# Nanobody swaps against a Helicobacter pylori lipoprotein carrier

The target was the outer-membrane lipoprotein carrier protein of Helicobacter pylori.

Target sequence: KSPPTLSKEEEVLQHLQSFSAHFKQVLKNEKPLVYYGVLKAKAPNWALWVYEKPLKKEIYMNDKEVVIYEPNLFQATITPLKDKTDFFTILKRLKKQDDGSFKTTINKTTYRLVFKDGKPFSLEFKDGMNNLVTITFSQAEINPTIADEIFVFKPKDENIDIVRQ

Starting nanobody, numbered sequentially along the chain: DVQLVESGGGLVQPGGSLRLSCAASGFTFRRYSMGWFRQAPGKEREFIGAINNIGGTTYYAVSEKGRFTISRDNSKNTLYLQMNSLRPEDTAVYYCAATLGDIVPLFFQPKFYWGQGTLVTVSS

In silico complex, binder last:
Amino acid sequence: KSPPTLSKEEEVLQHLQSFSAHFKQVLKNEKPLVYYGVLKAKAPNWALWVYEKPLKKEIYMNDKEVVIYEPNLFQATITPLKDKTDFFTILKRLKKQDDGSFKTTINKTTYRLVFKDGKPFSLEFKDGMNNLVTITFSQAEINPTIADEIFVFKPKDENIDIVRQ
Amino acid sequence: DVQLVESGGGLVQPGGSLRLSCAASGFTFRRYSMGWFRQAPGKEREFIGAINNIGGTTYYAVSEKGRFTISRDNSKNTLYLQMNSLRPEDTAVYYCAATLGDIVPLFFQPKFYWGQGTLVTVSS
């Protein structure tokens, strides 16, 4: 009998192909900012973050670009991808720590993931403004079927201003 | 081209107040979120606070303790920073910054456009 090489959580990360969850994002500052939404992510590094409260925003990340759609402004911003970091890319680089959490450092930012009930539960990091960000997941699904098409922003007809940077 | 020009810096005594302005041109001002950063000698640039493109919601760094107030006037394409109860540690070059859309990024840095800075010196 060979010794165990991976924990259950490590097995989840190693075989993760897609992920879906509701999220709560808290930015700790003088007065905390709280956002709610839904995340869907799919290998190799695609992600769609749909913010529902307090304001609607959709962030599409794929191999080519980042698209930030703000419907209340009738505006979408498209930025070429350089040193992007998305949810799935973070998860693929995580390493287990002695305390059971998972960490990685990408572009000087350290990300810490905690599992609960065998699923990703919380992700913590400091943003570019040095504020602590905690994203907590609920209703998480491991490897759900997700259509590829949802990760591609398609311009809505009429009244949407598309800005390429 | 996006242009940001800060003004209002200068020498002020501890306990004093100063109001900085940032004149913006070359873009649709109301679509941009605006922010203030500062850089003291030998230190990394530090976020002070920002004001969102929609609704004018302000967001301040945890280290800021209510002494600074950010506001904007969309009719004048101008961002303001009111600084009160100034201390010698507030001595720094103060920078105006702009980014298209909401200021709350997820895992990536929004593209910021930067001004040239204005020096604030608080003498001890």

All structures and binding effects described here were predicted by computation, and none was measured in an experiment.

## CDR3 and its neighboring loops

The first design paired R31→K in CDR1 with Q109→Y in CDR3. R31 had hydrogen-bonded to target Q75 and formed a salt bridge with target D161, while Q109 grazed target G128. With these swaps, predicted binding got worse. No reliable pose emerged, and the loss could not be assigned to either swap.

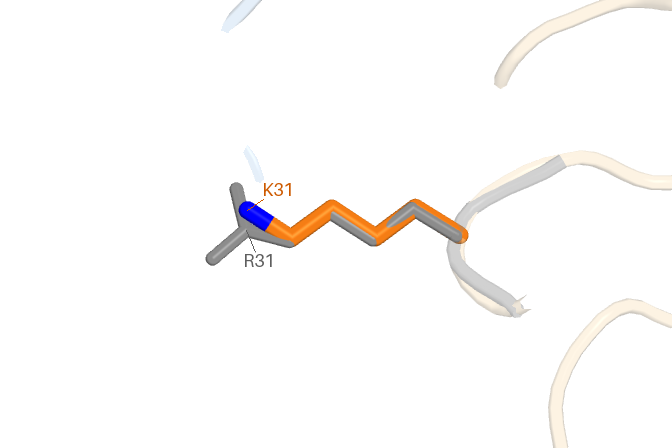
R31→K, with the old binder laid onto the new pose, the old side chain gray and the new one orange; target residues, blue in close-ups, were too distant to draw. In every panel, a dashed line is a polar contact in that particular model; the description keeps to bonds found in a majority of the models.

D102→N removed a CDR3 charge that paired with target K57 but also sat near the acidic target E70, to which D102 made a backbone hydrogen bond. The predicted interface was probably worse than that of the working design, still the starting sequence. The binder docked differently, with N102 only brushing target K57, I59 and I68. The charge may have helped position the loop.

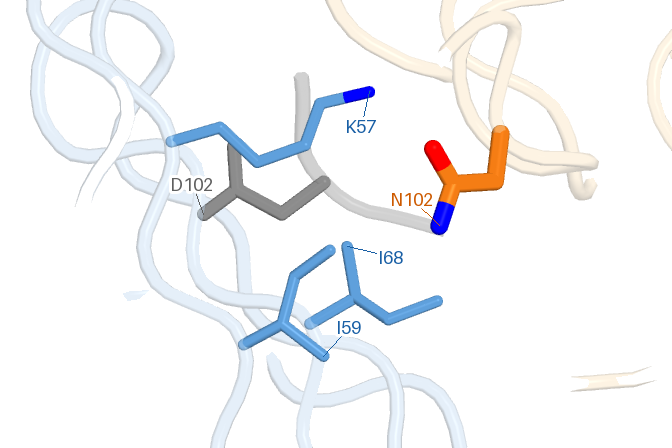
D102→N with target K57, I59 and I68, the old binder overlaid on the new pose.

Q109→G removed the side chain that had lightly touched target G128. The binder was expected to bind about equally well with this swap. Its pose changed and G109 found no lasting partner, suggesting that the glutamine had contributed little. Swaps that merely tied were not carried forward.

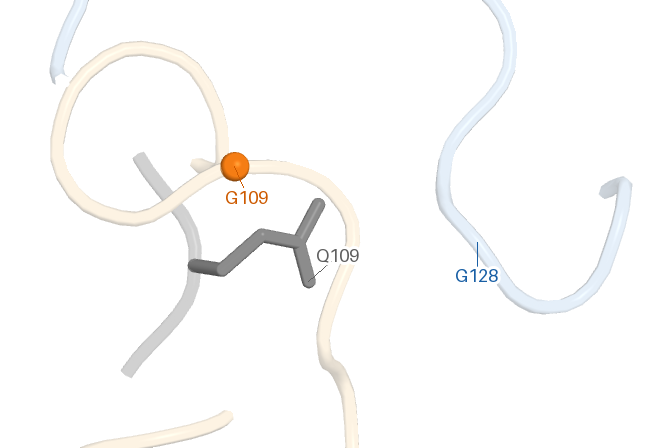
Q109→G beside target G128.

F107→Y added a hydroxyl to a CDR3 ring lodged in a largely hydrophobic target pocket that included W49, F87, I90, L123, F125 and I135. With it in place, the target was predicted to be engaged less well than by the working design. The pose was uncertain, but burying a polar group there could have been costly.

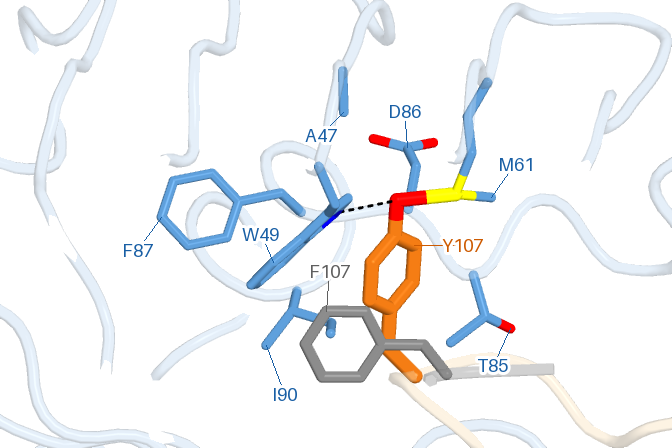
F107→Y with target A47, W49, M61, T85, D86, F87 and I90.

The next design combined N52→D and I54→G in CDR2, where N52 had no stable contact and I54 rested on target L73. It was modelled as neither a stronger nor a weaker binder. Neither new residue held on to the target. Gains elsewhere, including binder F47 against target N131, may have offset the losses.

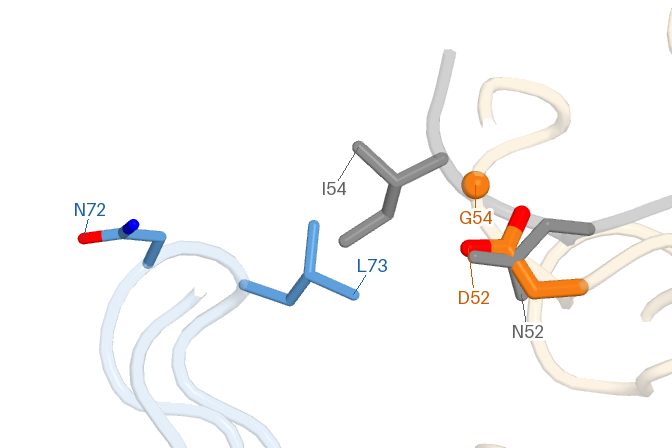
I54→G and N52→D with target N72 and L73.

V104→E and L106→Y changed two nonpolar CDR3 residues. V104 had lain against target L27 and Y35, with a backbone hydrogen bond to target K57, and L106 against target W49 and I59. The predicted hold on the target was looser, and no dependable pose was found. A charge in greasy surroundings, a bulkier ring, or both could have been responsible.

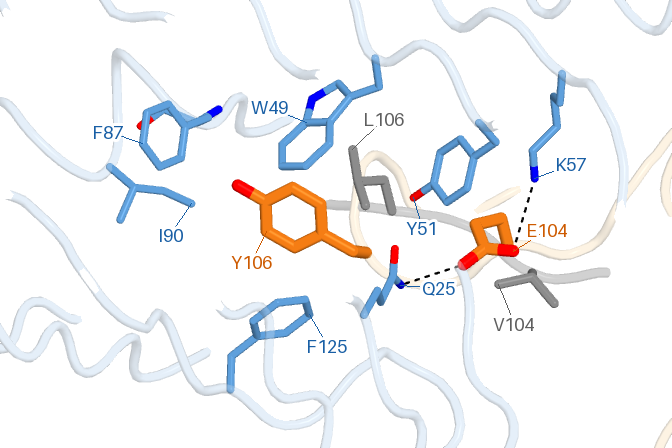
L106→Y and V104→E with target Q25, W49, Y51, K57, F87, I90 and F125.

N52→S altered the unengaged CDR2 position, while V104→I enlarged the valine beside target L27 and Y35. Predicted binding stayed about where it was. I104 met target Y51, K57 and I59, but binder F107 lost target F87 and binder F108 lost target V66. The loop seemed to have traded some contacts for others of similar worth.

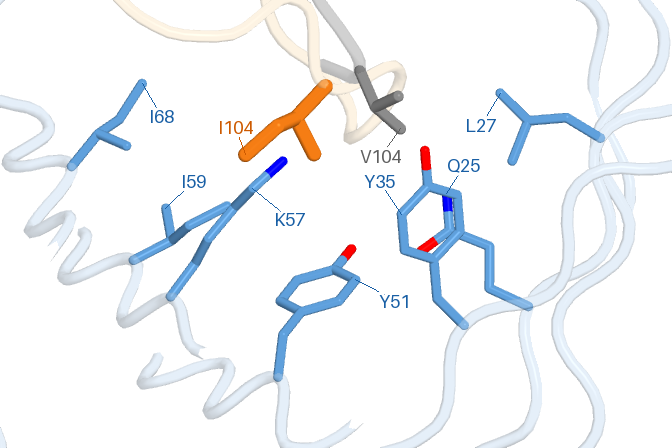
V104→I among target Q25, L27, Y35, Y51, K57, I59 and I68.

D102→Y replaced the salt-bridge partner of target K57, and P105→H replaced a proline that skimmed target Q25. The computed interface was far worse than the working design's, with no trustworthy pose. Losing a charge and a backbone constraint while adding two aromatic rings may have disrupted the loop's shape.

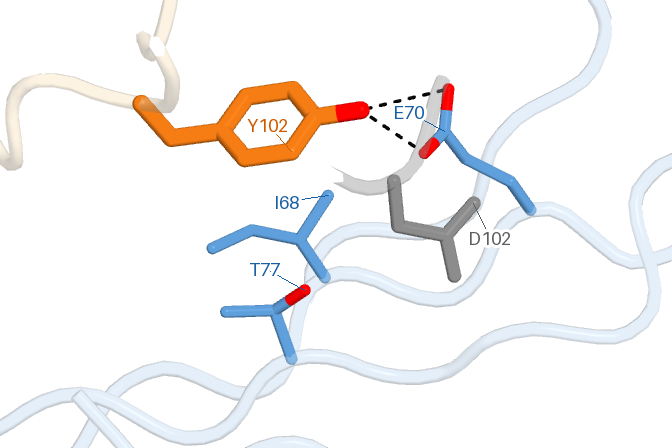
D102→Y with target I68, E70 and T77, the old binder overlaid on the new pose.

F107→Y was then combined with K111→L, changing both the pocket phenylalanine and a lysine in faint contact with target Q165. The binder was predicted to bind worse with this pair and could not be placed reliably. The result resembled that of F107→Y alone, again consistent with a poorly accommodated hydroxyl.

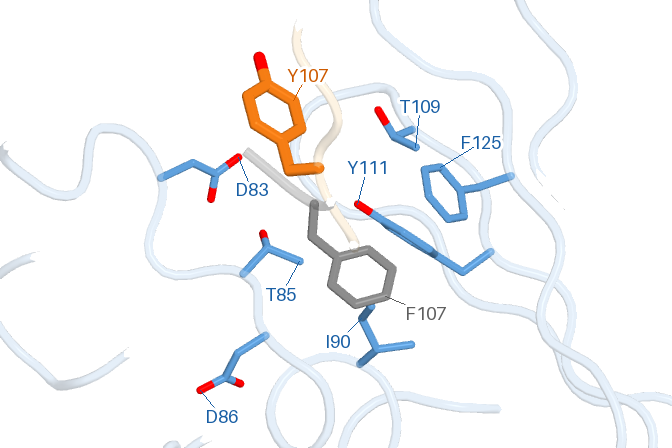
F107→Y with target D83, T85, D86, I90, T109, Y111 and F125.

V104→A trimmed the side chain against target L27 and Y35, and F107→P took the aromatic ring out of the pocket. With both in place, the target was engaged about as well as by the working design, according to the prediction. In a shifted pose, A104 made only light contact, P107 sat against target W49, Y51 and I59, and binder D102 lost its salt bridge. Neither that bridge nor the phenylalanine seemed indispensable if the loop could settle another way.

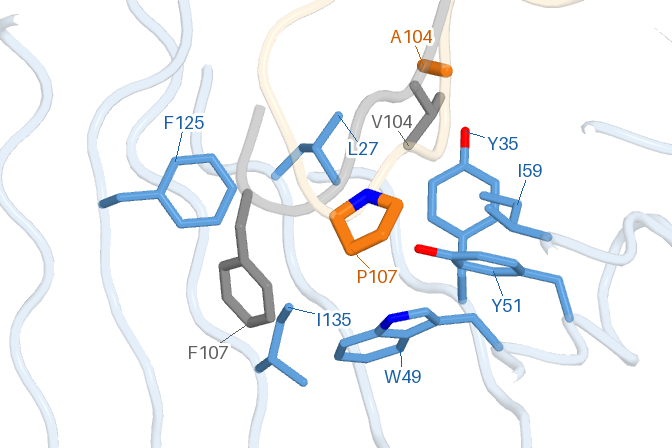
F107→P and V104→A with target L27, Y35, W49, Y51, I59, F125 and I135, the old binder overlaid on the new pose.

## CDR2 and the middle of CDR3

Y59→H replaced a CDR2 tyrosine that touched target N29, L33 and M129 and hydrogen-bonded to target N131. This variant of the working design was predicted to be neither stronger nor weaker. H59 lay against target L55 and N72 in a different pose, so the tie said little about histidine in the tyrosine's original site.

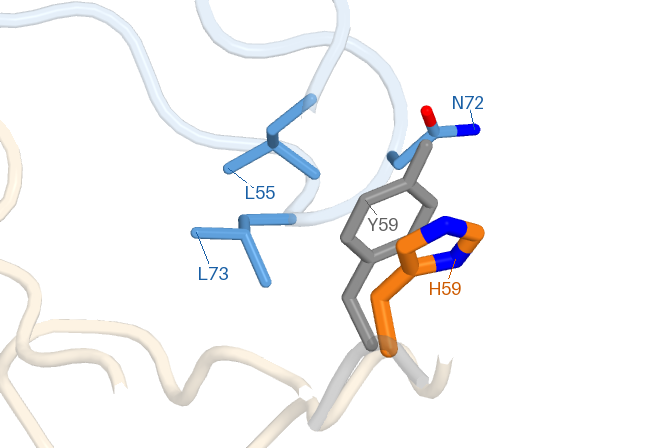
Y59→H with target L55, N72 and L73, the old binder overlaid on the new pose.

V104→Y and L106→P changed the valine on target L27 and Y35 and the leucine on target W49 and I59. The modelled hold on the target was tighter, and this became the working design.

The pose shifted. P106 occupied part of binder F107's former site, against target W49, Y111, L123, F125 and I135. Y104 rested on target I68 and made a backbone hydrogen bond to target Q25, while binder I103 gained target Q25, L27 and Y35. Consecutive prolines at 105 and 106 may have stiffened the loop into a shape that filled the pocket better, although neither swap was tested alone.

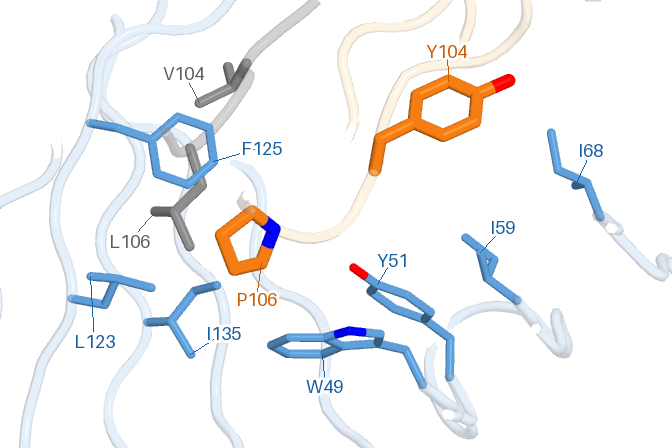
L106→P and V104→Y with target W49, Y51, I59, I68, L123, F125 and I135, the old binder overlaid on the new pose.

N52→S was made alone on this new background, where N52 just reached target L33. Predicted binding was essentially unchanged. S52 had no persistent contact, suggesting a peripheral position, and a new salt bridge between binder E44 and target K108 brought no evident net gain.

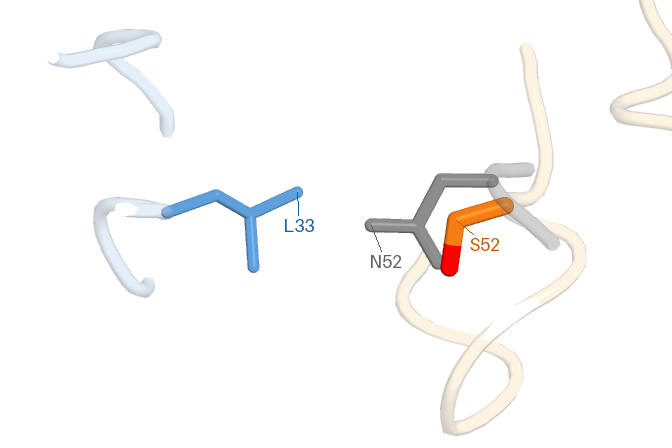
N52→S near target L33.

## The flanks and tip of CDR3

T99→R and F108→Y came together. T99 had only grazed target M129, while F108 lay on target V66, I68 and T79. The predicted interface was better than the working design's, and both swaps were carried forward. R99 formed a salt bridge with target D127 and leaned on target M129, while Y108 contacted target M61, V66 and T79. Arginine's reach to an acidic partner was a plausible source of the gain, but its share could not be separated from the tyrosine's.

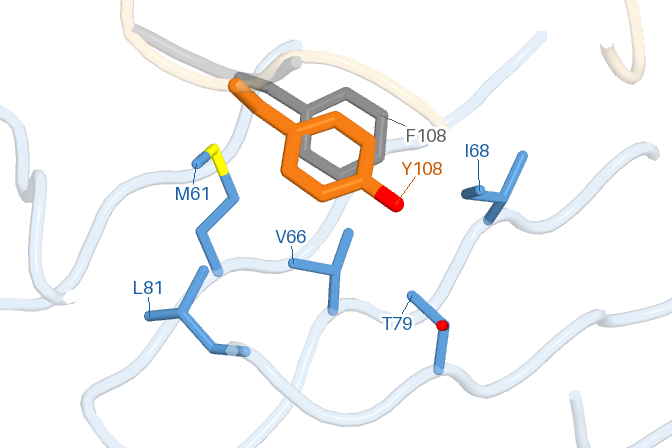
F108→Y with target M61, V66, I68, T79 and L81.

Q109→M and Y113→L altered two residues with marginal contacts, Q109 with target T109 and Y111, and Y113 with target Q165. With these swaps made, the binder was expected to bind worse. M109 settled against target T109, F125 and D127, while L113 kept no regular contact. The contacts did not explain the decline.

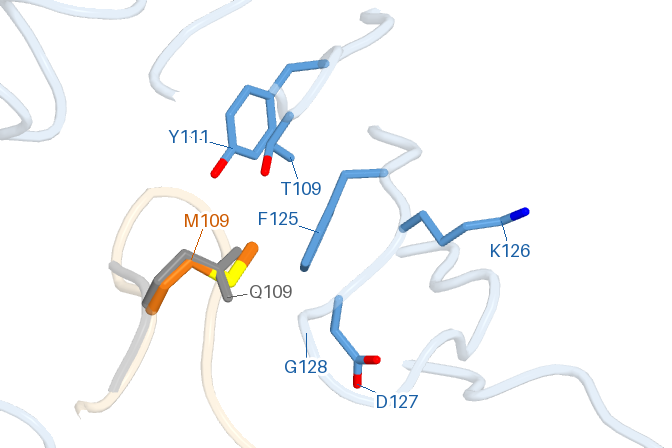
Q109→M with target T109, Y111, F125, K126, D127 and G128.

Y104→I and P105→F changed the loop's center. Y104 had touched target I68 and made backbone hydrogen bonds to target Q25 and Y51, and P105 had nestled against target W49, Y51 and I59. With the pair in place, predicted engagement was far worse than by the working design. The pose shifted, I104 moved to target Q25 and Y35, F105 met target I59 and I68, and binder R99 lost its salt bridge. Isoleucine had been tolerated at 104 earlier, so losing the proline was a reasonable suspect, though the loop then sat differently.

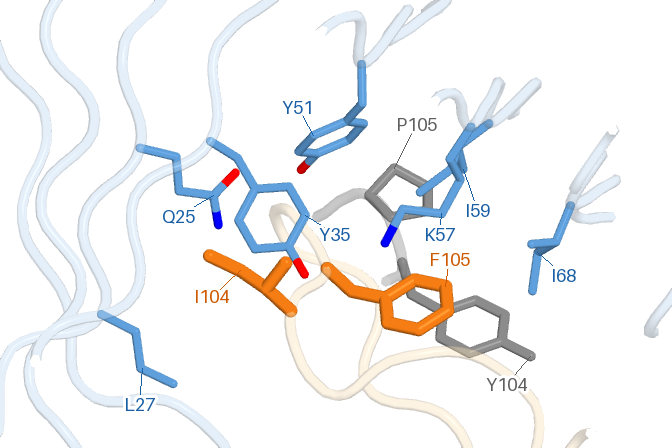
Y104→I and P105→F with target Q25, L27, Y35, Y51, K57, I59 and I68, the old binder overlaid on the new pose.

I103→W enlarged a residue fitted among target Q25, L27, Y35 and Y51, and Y108→L removed the ring on target M61, V66 and T79. Built from the working design, this variant was a far weaker binder in the prediction. It docked differently, with W103 on target M129 and L108 on target W49, I59 and M61. Tryptophan may have been too large for the isoleucine's niche, and the missing ring at 108 could also have mattered.

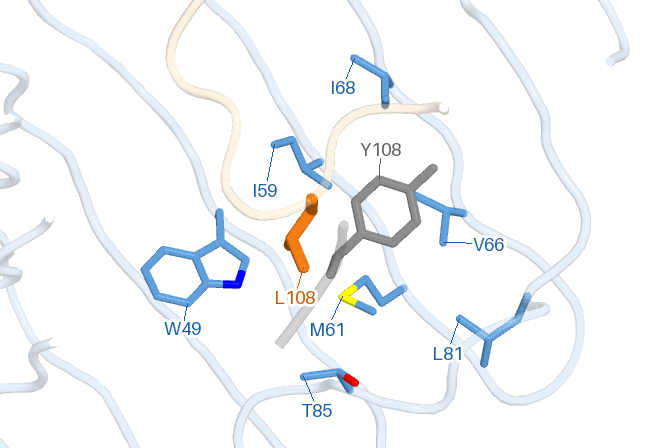
Y108→L with target W49, I59, M61, V66, I68, L81 and T85.

## CDR2 and the target strand around V66

N53→A shortened a CDR2 residue that had no consistent contact with the target. The predicted hold was tighter, and the swap joined the working design. A53 made no consistent contact either, so direct interactions did not account for the gain. An effect on CDR2's conformation was one possibility.

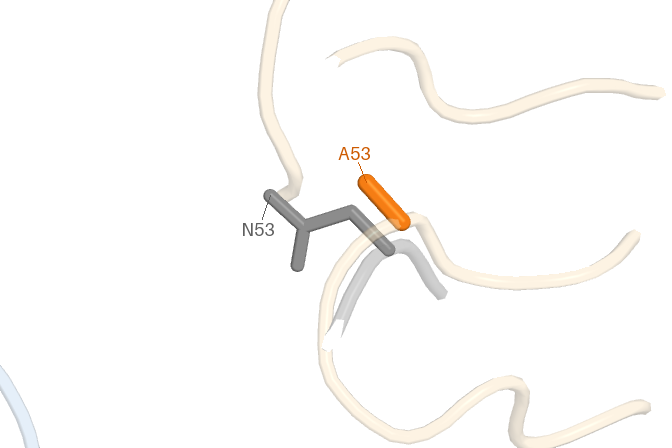
N53→A, with no target residue near enough to draw.

Y108→W enlarged the ring that now lay on target M61, V66 and I68. Predicted binding remained about the same, and tyrosine was retained. W108 covered target V66, I68 and T79, as phenylalanine once had, suggesting that this patch accepted aromatic rings of several sizes.

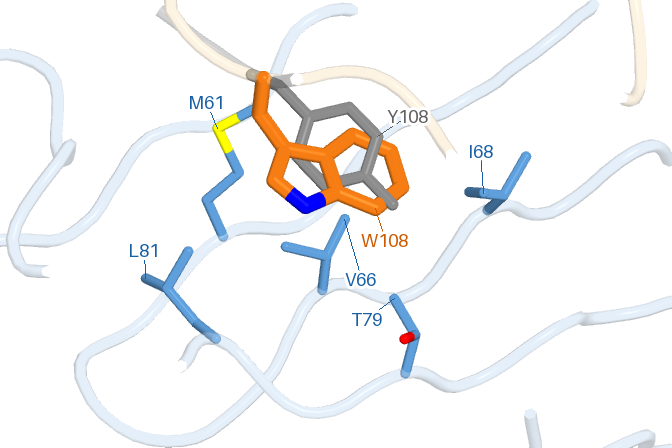
Y108→W with target M61, V66, I68, T79 and L81.

## The whole interface

The best design carried N53→A, T99→R, V104→Y, L106→P and F108→Y. It was predicted to bind far better than the starting nanobody, and its interface was modelled with confidence.

Final sequence: DVQLVESGGGLVQPGGSLRLSCAASGFTFRRYSMGWFRQAPGKEREFIGAINAIGGTTYYAVSEKGRFTISRDNSKNTLYLQMNSLRPEDTAVYYCAARLGDIYPPFYQPKFYWGQGTLVTVSS

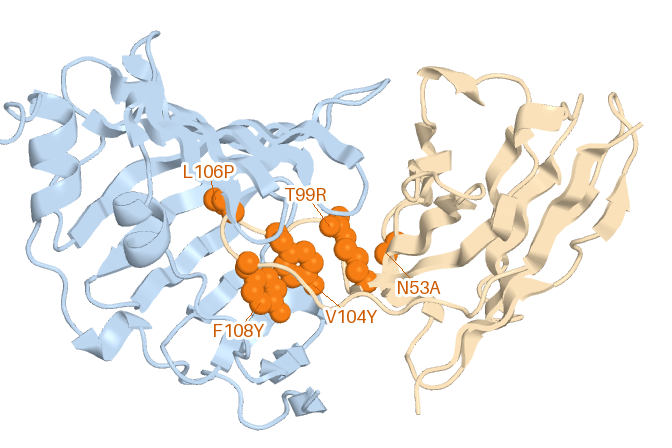
The final complex, with the target pale blue, the binder pale orange and the side chains that differ from the start as orange spheres.

The predictions favored a binder whose CDR3 filled the target's hydrophobic pocket with closely fitting side chains. Position 103 held a branched aliphatic residue against target L27, Y35 and Y51, and Y104 supplied a ring on target I68 and backbone hydrogen bonds to target Q25 and Y51. Compact prolines at 105 and 106 both met target W49, and a nonpolar ring at 107 reached target F87, I90 and L91. An aromatic residue at 108 covered target V66 and I68.

Around this core, the favored design paired a long, positive side chain at 99 with target D127, hydrogen-bonded R31 to target Q75 and Y59 to target N131, and set F47 and F112 against target M129. Alanine was preferred to asparagine at binder position 53, while 52 appeared to matter little.

In the starting loop, the predictions argued against a hydroxyl on binder F107 and probably against neutralizing D102. Paired swaps also gave less direct warnings against a negative charge at 104, tyrosine at 106, bulky hydrophobic residues at 109, tryptophan at 103 together with leucine at 108, and especially an aromatic ring in place of P105.